Side-chain replacements in a minibinder against a DUF2383 protein

The target, a DUF2383 domain-containing protein from Desulfovibrionaceae: MMANVQTARDVIEQTKAFHKRLGSFYKELSDTVEKERVKLLLDYMSRHHDRLAAIMDEYGEGLSERVLKTWFMYVHKECDLSPFFSAKLGPDMTTNEVMKVAIDLDKCLLETYEAMIQNDIPDDVSEVFQGLLDMEKRENIKLAKSALRIETL

The starting binder, 93 residues long: GPLSFEALLKLFLFLDKKPLVSVNITEDEKDGKPTFTASAKGQEKYPDAAKKLSKEANDLLKEANKDNSEETIAKAFDKVAQKVVDTEKKLEQ

This is the structural model for those sequences.
């Protein structure tokens, strides 16, 4: 069991990089799947994560050095990303299988944000990560609505 | 069979996992020297653990606040990180 030791800057850059990687991953997977509904869902998810990466980039540029230099230490809950990188994802994927992958990939991110909003820290640091958590939750609602709409086509 | 699509969407909407405790360390500058302060927080059911961890973390940072060499800072941070691990393990039992 090891603790994560990272600054707010590290978290923001890692989150941005994670969203960029997911955007590329979903786009590549969309190019290989055969079912049109799954392709639509993956294309939407790709654009969704590309937009979130851009938001993270812009958000980080607006933060003070005091916020960015704050260190966070917490025990990282095991988040097995092996299915993301080693899974046999083929042309016959279903929307359910895509959502299972998405859930597994997203849970470590949400755990990180929850850790960042814990406080006895300056309000400006806590408000930053609470805002990011709230934004991610709102975007998850949008994604779920779009996924349900696509499923009913 | 596997979970329904609607059940998967509900799981996606309600992902909310967090560590039992965490520490943050803020750096301020006084007279051209860094000064480090720790604060600990935890889940509401463990308020005493967070208080104890906060005090212990700040005690461990005293050496880094007196001697700002990179080696002393790194050692202090390593000790705080280990204390976070030890506290998390104790609470999980």
């Amino acid at each position: 069991m090891m603790a994560n030791v990272q600054t707010a800057r590290d978290v923001i850059e890692q989150t941005k990089a994670f969203h960029k990687r997911l955007g590329s991953f979903y786009k590549e997977l969309s190019d290989t799947v055969e079912k049109e509904r799954v392709k639509l869902l993956l294309d939407y998810m790709s654009r969704h994560h590309d937009r979130l990466a851009a938001i993270m980039d812009e958000y980080g540029e607006g933060l003070s050095e005091r916020v960015l230099k704050t260190w966070f230490m917490y025990v990282h809950k095991e988040c097995d990303l092996s299915p993301f990188f080693s899974a046999k994802l083929g042309p016959d994927m279903t929307t359910n299988e895509v959502m299972k992958v998405a859930i597994d990939l997203d849970k470590c991110l949400l755990e990180t944000y929850e850790a960042m909003i814990q406080n006895d820290i300056p309000d400006d640091v806590s408000e930053v990560f609470q805002g990011l958590l709230d934004m991610e939750k709102r975007e998850n609602i949008k994604l779920a609505k779009s996924a349900l709409r696509i499923e009913t086509l | 069979g596997p979970l329904s699509f609607e059940a998967l969407l509900k799981l996606f909407l309600f992902l909310d996992k967090k560590p039992l405790v965490s520490v943050n360390i803020t750096e301020d500058e006084k007279d051209g020297k860094p000064t480090f302060t720790a604060s600990a927080k935890g889940q509401e059911k463990y308020p005493d653990a967070a208080k104890k961890l906060s005090k212990e973390a700040n005690d461990l940072l005293k050496e880094a606040n007196k001697d700002n060499s990179e080696e002393t800072i790194a050692k202090a941070f390593d000790k705080v990180a280990q204390k976070v691990v030890d506290t998390e393990k104790k609470l999980e039992q």

In the starting model, the site has three parts. The binder's first helix and the following loop lie against target M99, I103 and their neighbors. Its first strand pairs with the target backbone at W71 and M73. Its third helix covers those two side chains and reaches target M1 and K77. All structures and binding effects here are computed rather than measured, so read them as predictions. Each round modifies the incumbent, the best design so far, and is compared with it.

Round 1. The replacement F5->N puts a small amide in the first helix, where the phenyl ring rests against target T95, N96, M99, A147 and E151. It is expected to hurt greatly. The variant cannot be placed reliably, so its contacts are unknown, but asparagine probably covers this broad patch poorly.

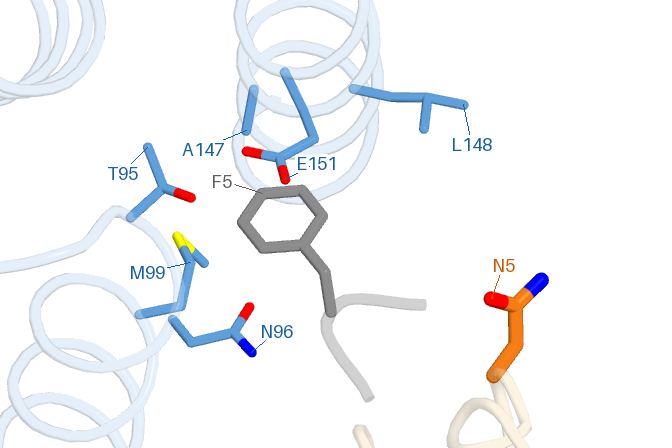
F5->N overlaid on the earlier pose near target T95, M99 and A147, with the old side chain gray, the new one orange and target residues blue. These views use one predicted model apiece and draw its polar contacts as dashes; a bond that most other predictions lack is treated as absent in the text.

Round 2. P19->F and E88->R come together. The loop proline touches target Y74 and A115, while the third-helix glutamate touches target M1 and V75 and forms a salt bridge with K77. The modelled interaction gets weaker, and no dependable pose emerges. Arginine beside lysine may be repulsive, and losing proline may loosen the loop, but the two effects cannot be separated.

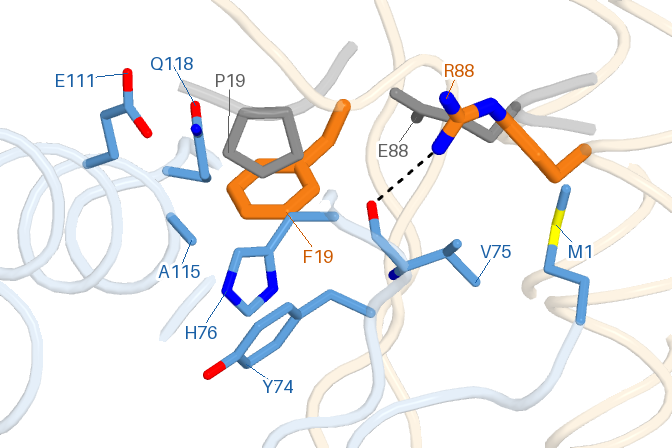
P19->F and E88->R, with target M1, Y74, V75 and A115.

Round 3. I25->R alters the first strand, where isoleucine makes a backbone hydrogen bond to target W71 and lies against M73. This is computed to be strongly unfavorable. The new contacts are uncertain, but a long, charged side chain is plausibly a poor partner for methionine.

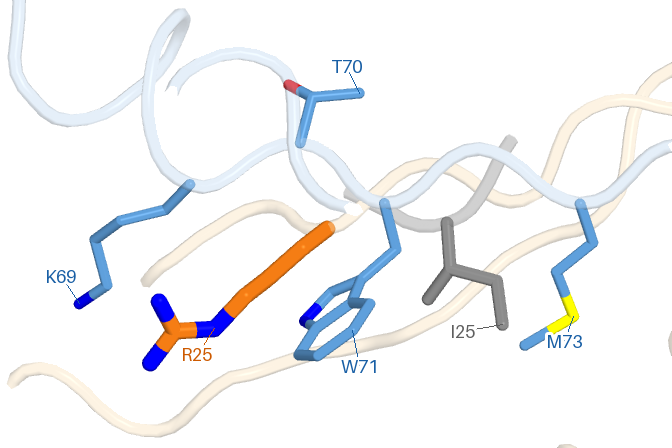
I25->R overlaid on the earlier pose, beside target W71 and M73.

Round 4. I25->L tries an isomer at the same position, next to target W71 and M73. The modelled interaction gets much weaker, leaving the binder's placement in doubt. Hydrophobicity alone seems insufficient. Isoleucine branches at its beta carbon, which favors strand geometry, and both leucine and arginine lack that feature.

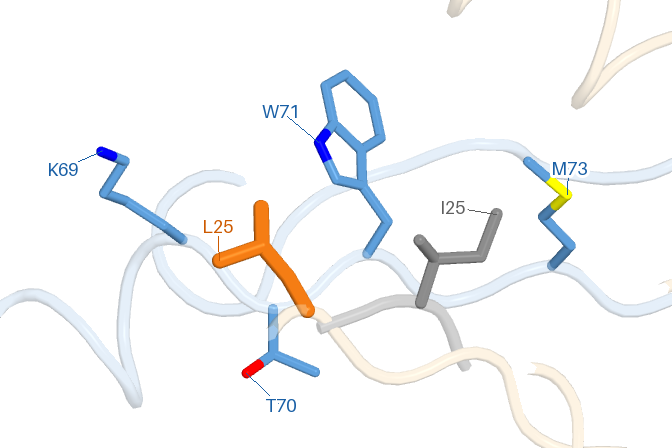
I25->L overlaid on the earlier pose, beside target W71 and M73.

Round 5. T26->S removes a methyl group from a first-strand residue that touches target T70 and P122. The replacement is expected to hurt badly. There is no trustworthy pose to explain so large an effect, though serine gives up both packing surface and beta branching.

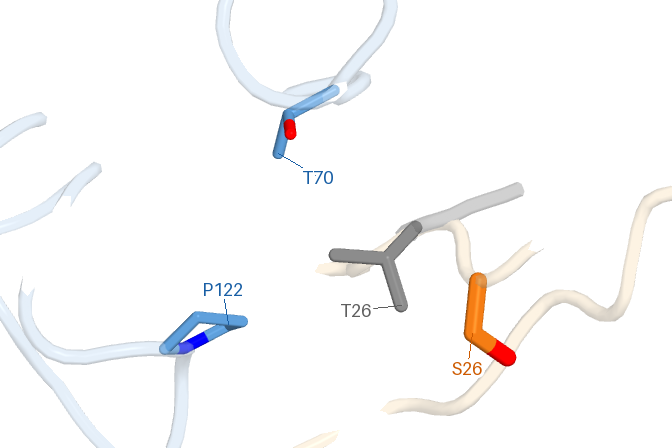
T26->S on the earlier pose, with target T70 and P122.

Round 6. K18->N shortens and neutralizes a loop lysine lying against target E114. The result is computed to be highly unfavorable, and the bound arrangement is unresolved. Asparagine may lack the reach and positive charge that suit this acidic neighbor.

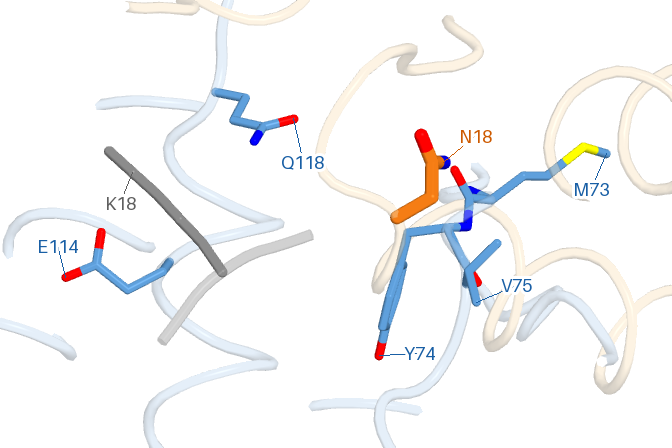
K18->N on the earlier pose, near target Y74, E114 and Q118.

Round 7. E27->N changes the first-strand glutamate that forms a salt bridge with target K69. The modelled interaction becomes far weaker. No new contacts can be assigned, but a neutral amide cannot keep the charge pair, which may secure this end of the strand in the starting pose.

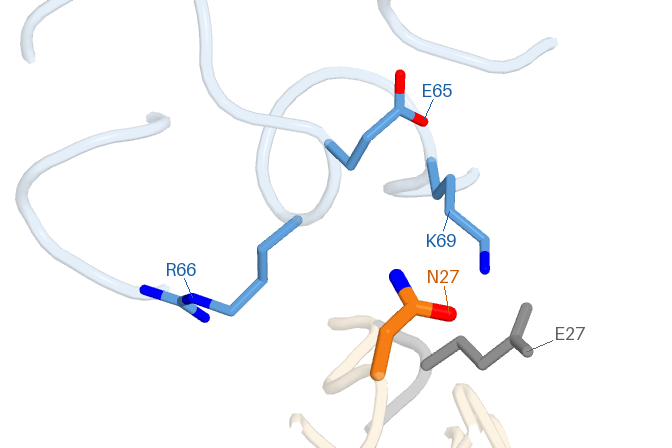
E27->N on the earlier pose, near target E65, R66 and K69.

Round 8. F5->V is combined with I25->L, changing the helix contact around target M99 and A147 and the strand contact at W71 and M73. The pair is expected to hurt severely and yields no reliable pose. Since I25->L does comparable damage alone, this says little about valine at position 5.

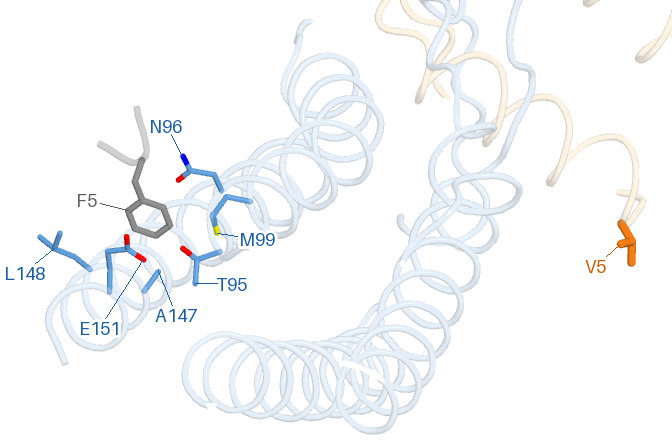
F5->V on the earlier pose, among target T95, M99 and A147.

Round 9. D16->M replaces a loop aspartate that sits close to the like-charged target E114. It is computed to be unfavorable. Relieving repulsion would ordinarily be useful, and with the variant's placement uncertain, the contacts do not explain the result.

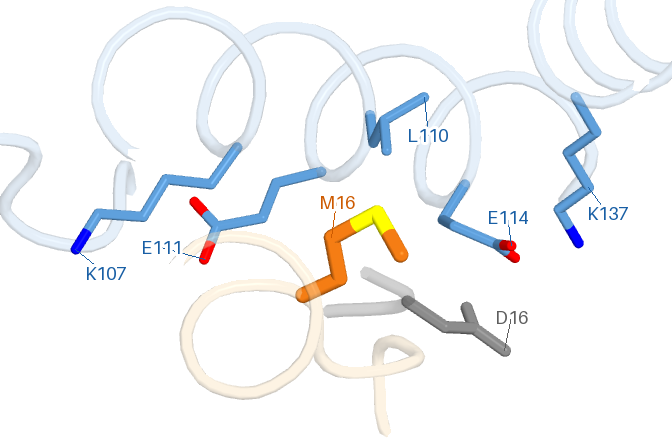
D16->M on the earlier pose, near target L110, E111 and E114.

Round 10. V23->F enlarges a first-strand residue whose backbone hydrogen-bonds to that of target M73. The modelled interaction gets much weaker, with no settled pose. Phenylalanine offers the same backbone groups, so the likely trouble is crowding by the ring or the loss of beta branching.

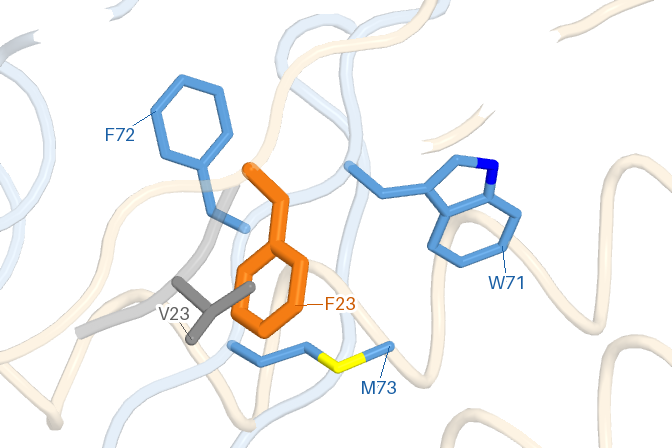
V23->F on the earlier pose, beside target W71, F72 and M73.

Round 11. A40->N adds an amide in the second strand, where alanine only grazes target N119 and D120. This is expected to hurt greatly, so the starting design remains the incumbent. The new pose is uncertain, and the sparse original contacts explain little. Asparagine may disturb the binder's own fold.

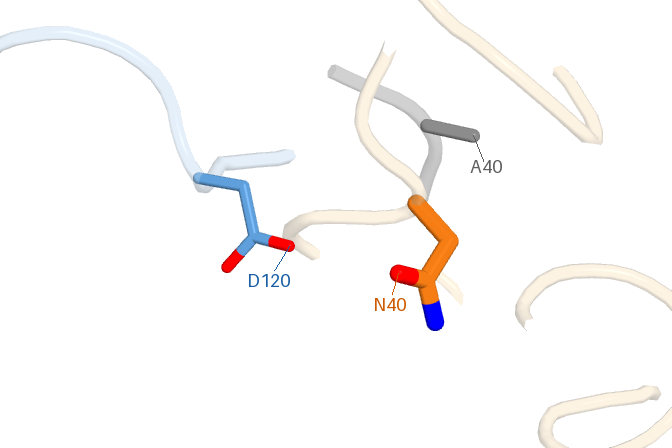
A40->N on the earlier pose, with target D120.

Round 12. L11->Q puts a polar side chain in the first helix, where leucine makes only marginal contact with target I103. The modelled interaction gets much stronger, and this variant becomes the incumbent. The glutamine merely brushes target H76, but the pose shifts: binder F5 now lies against target R21, L22 and F25, while binder P19 leaves target A115. The gain probably comes from this repositioning, perhaps because a polar residue changes how the helix prefers to bury its surface.

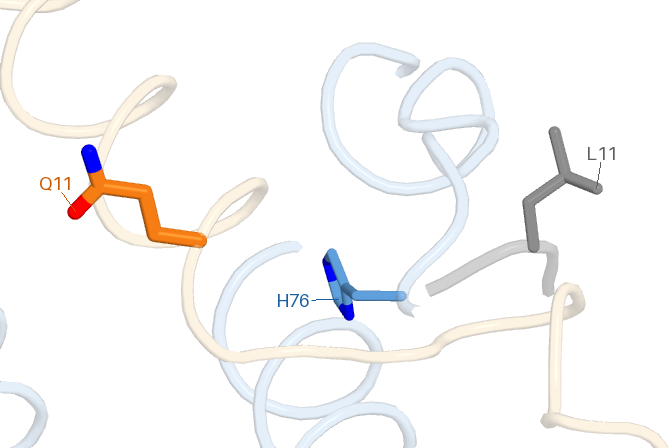
L11->Q near target H76, with the old binder overlaid on the variant's pose.

Round 13. E88->L removes the charge from the third-helix residue that touches target M1, V75 and K77 and forms a salt bridge with the lysine. It is computed to be strongly unfavorable, and the variant has no dependable placement. Leucine could supply nonpolar packing but no charge pair. Together with the arginine variant in round 2, this suggests that the negative charge matters.

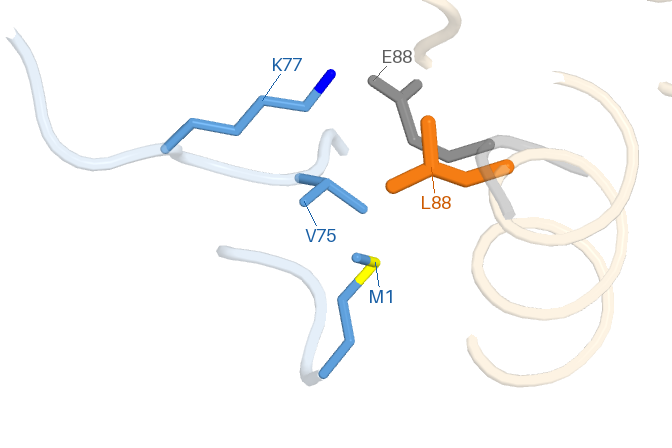
E88->L on the earlier pose, with target M1, V75 and K77.

Round 14. L9->S shrinks a first-helix leucine that, in the incumbent, contacts target F18, L81 and L105. The modelled interaction is about unchanged, and the replacement is not kept. Serine touches target F85 as the pose shifts again. Binder L3 gains target F25 and E28, and binder F5 trades target R21 and L22 for L89. These new contacts may offset the lost ones.

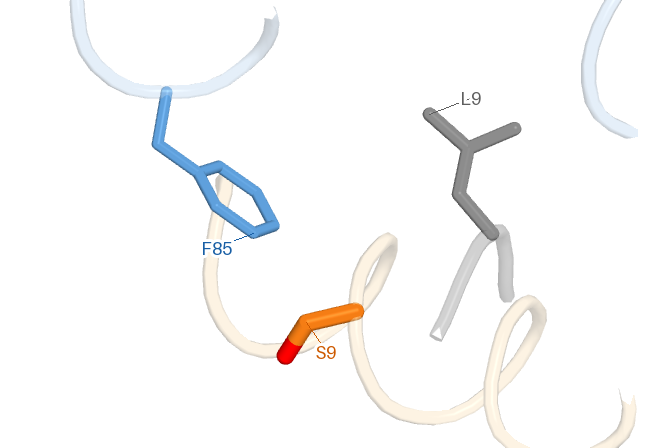
L9->S near target F85, with the old binder overlaid on the variant's pose.

Round 15. F5->V is paired with L13->P. The helix phenylalanine rests on target R21, L22 and F25, and the loop leucine on target F18, C108 and L109. Together the replacements are expected to help, and both join Q11 in the incumbent. Valine touches target L81, while the proline backbone hydrogen-bonds to target N4 and H76. Binder L3 settles against target F25, E28 and L29, although binder L9 loses target F18 and binder K10 loses target H76 and L81. The smaller valine may make room for binder L3, and proline may shape the loop, but neither can be credited alone.

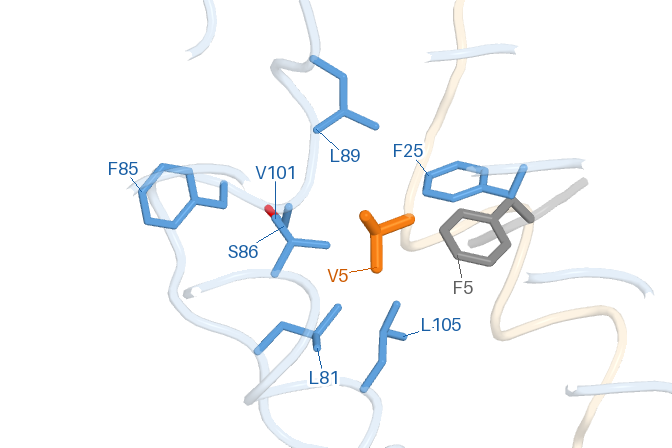
F5->V near target F25, L81 and F85, with the old binder overlaid on the variant's pose.

Round 16. D16->G removes a loop side chain. The aspartate now hydrogen-bonds to target N4, H76 and the backbone of K77, touches Y74 and H76, and bonds through its own backbone to target T112. The replacement is computed to be favorable and is carried forward. Glycine keeps only the bond to T112. Elsewhere, binder N24 gains target Q118, binder D28 meets target R66, and binder K41 bonds to the backbone of target E114, while some first-strand contacts are lost, including binder T26 with target P122. Glycine's flexibility may let the strands reseat. That would fit the predicted loss with methionine, which also removes the charge, though that variant was made from a design with a different pose.

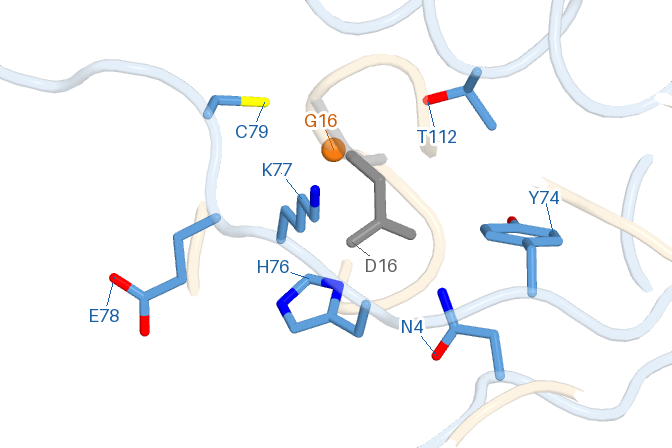
D16->G, with target N4, Y74, H76, K77 and T112.

The best design overall carries F5->V, L11->Q, L13->P and D16->G, and its modelled interaction is much stronger than that of the start.

Its sequence is: GPLSVEALLKQFPFLGKKPLVSVNITEDEKDGKPTFTASAKGQEKYPDAAKKLSKEANDLLKEANKDNSEETIAKAFDKVAQKVVDTEKKLEQ

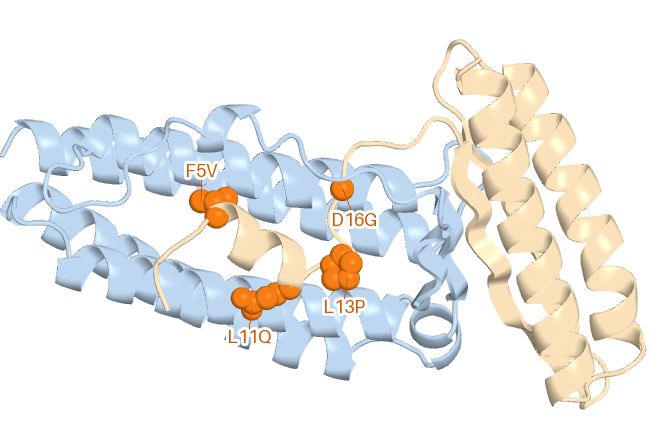
The whole final complex, with the target pale blue, the binder pale orange and the side chains that differ from the start as orange spheres.

What the predictions favor against this target is, first, a strand paired with target W71 and M73. Keep beta-branched residues at binder V23, I25 and T26, and avoid bulk at 23 or charge at 25. In the starting pose, even leucine at 25 or serine at 26 is expected to be costly, as is asparagine in place of binder F5, K18, E27 or A40.

They also favor nonpolar packing bordered by complementary charges. In the final model, binder F77, V80, V84 and V85 cover the target surface around W71, M73 and V75. Binder E88 and E92 pair with target K77, binder K18 with target E114, and binder D28 with target R66. Of these, only positions 18 and 88 are probed, and the results argue for keeping both charges.

Finally, the favored pose lays hydrophobic binder L3, L8, L9, F12, F14 and L15 across the target helices bearing F18, F25, L105 and L109. That arrangement goes with polar glutamine at binder position 11, valine at 5 together with proline at 13, and glycine at 16. These residues make few contacts themselves and appear to help by letting their neighbors fit the target.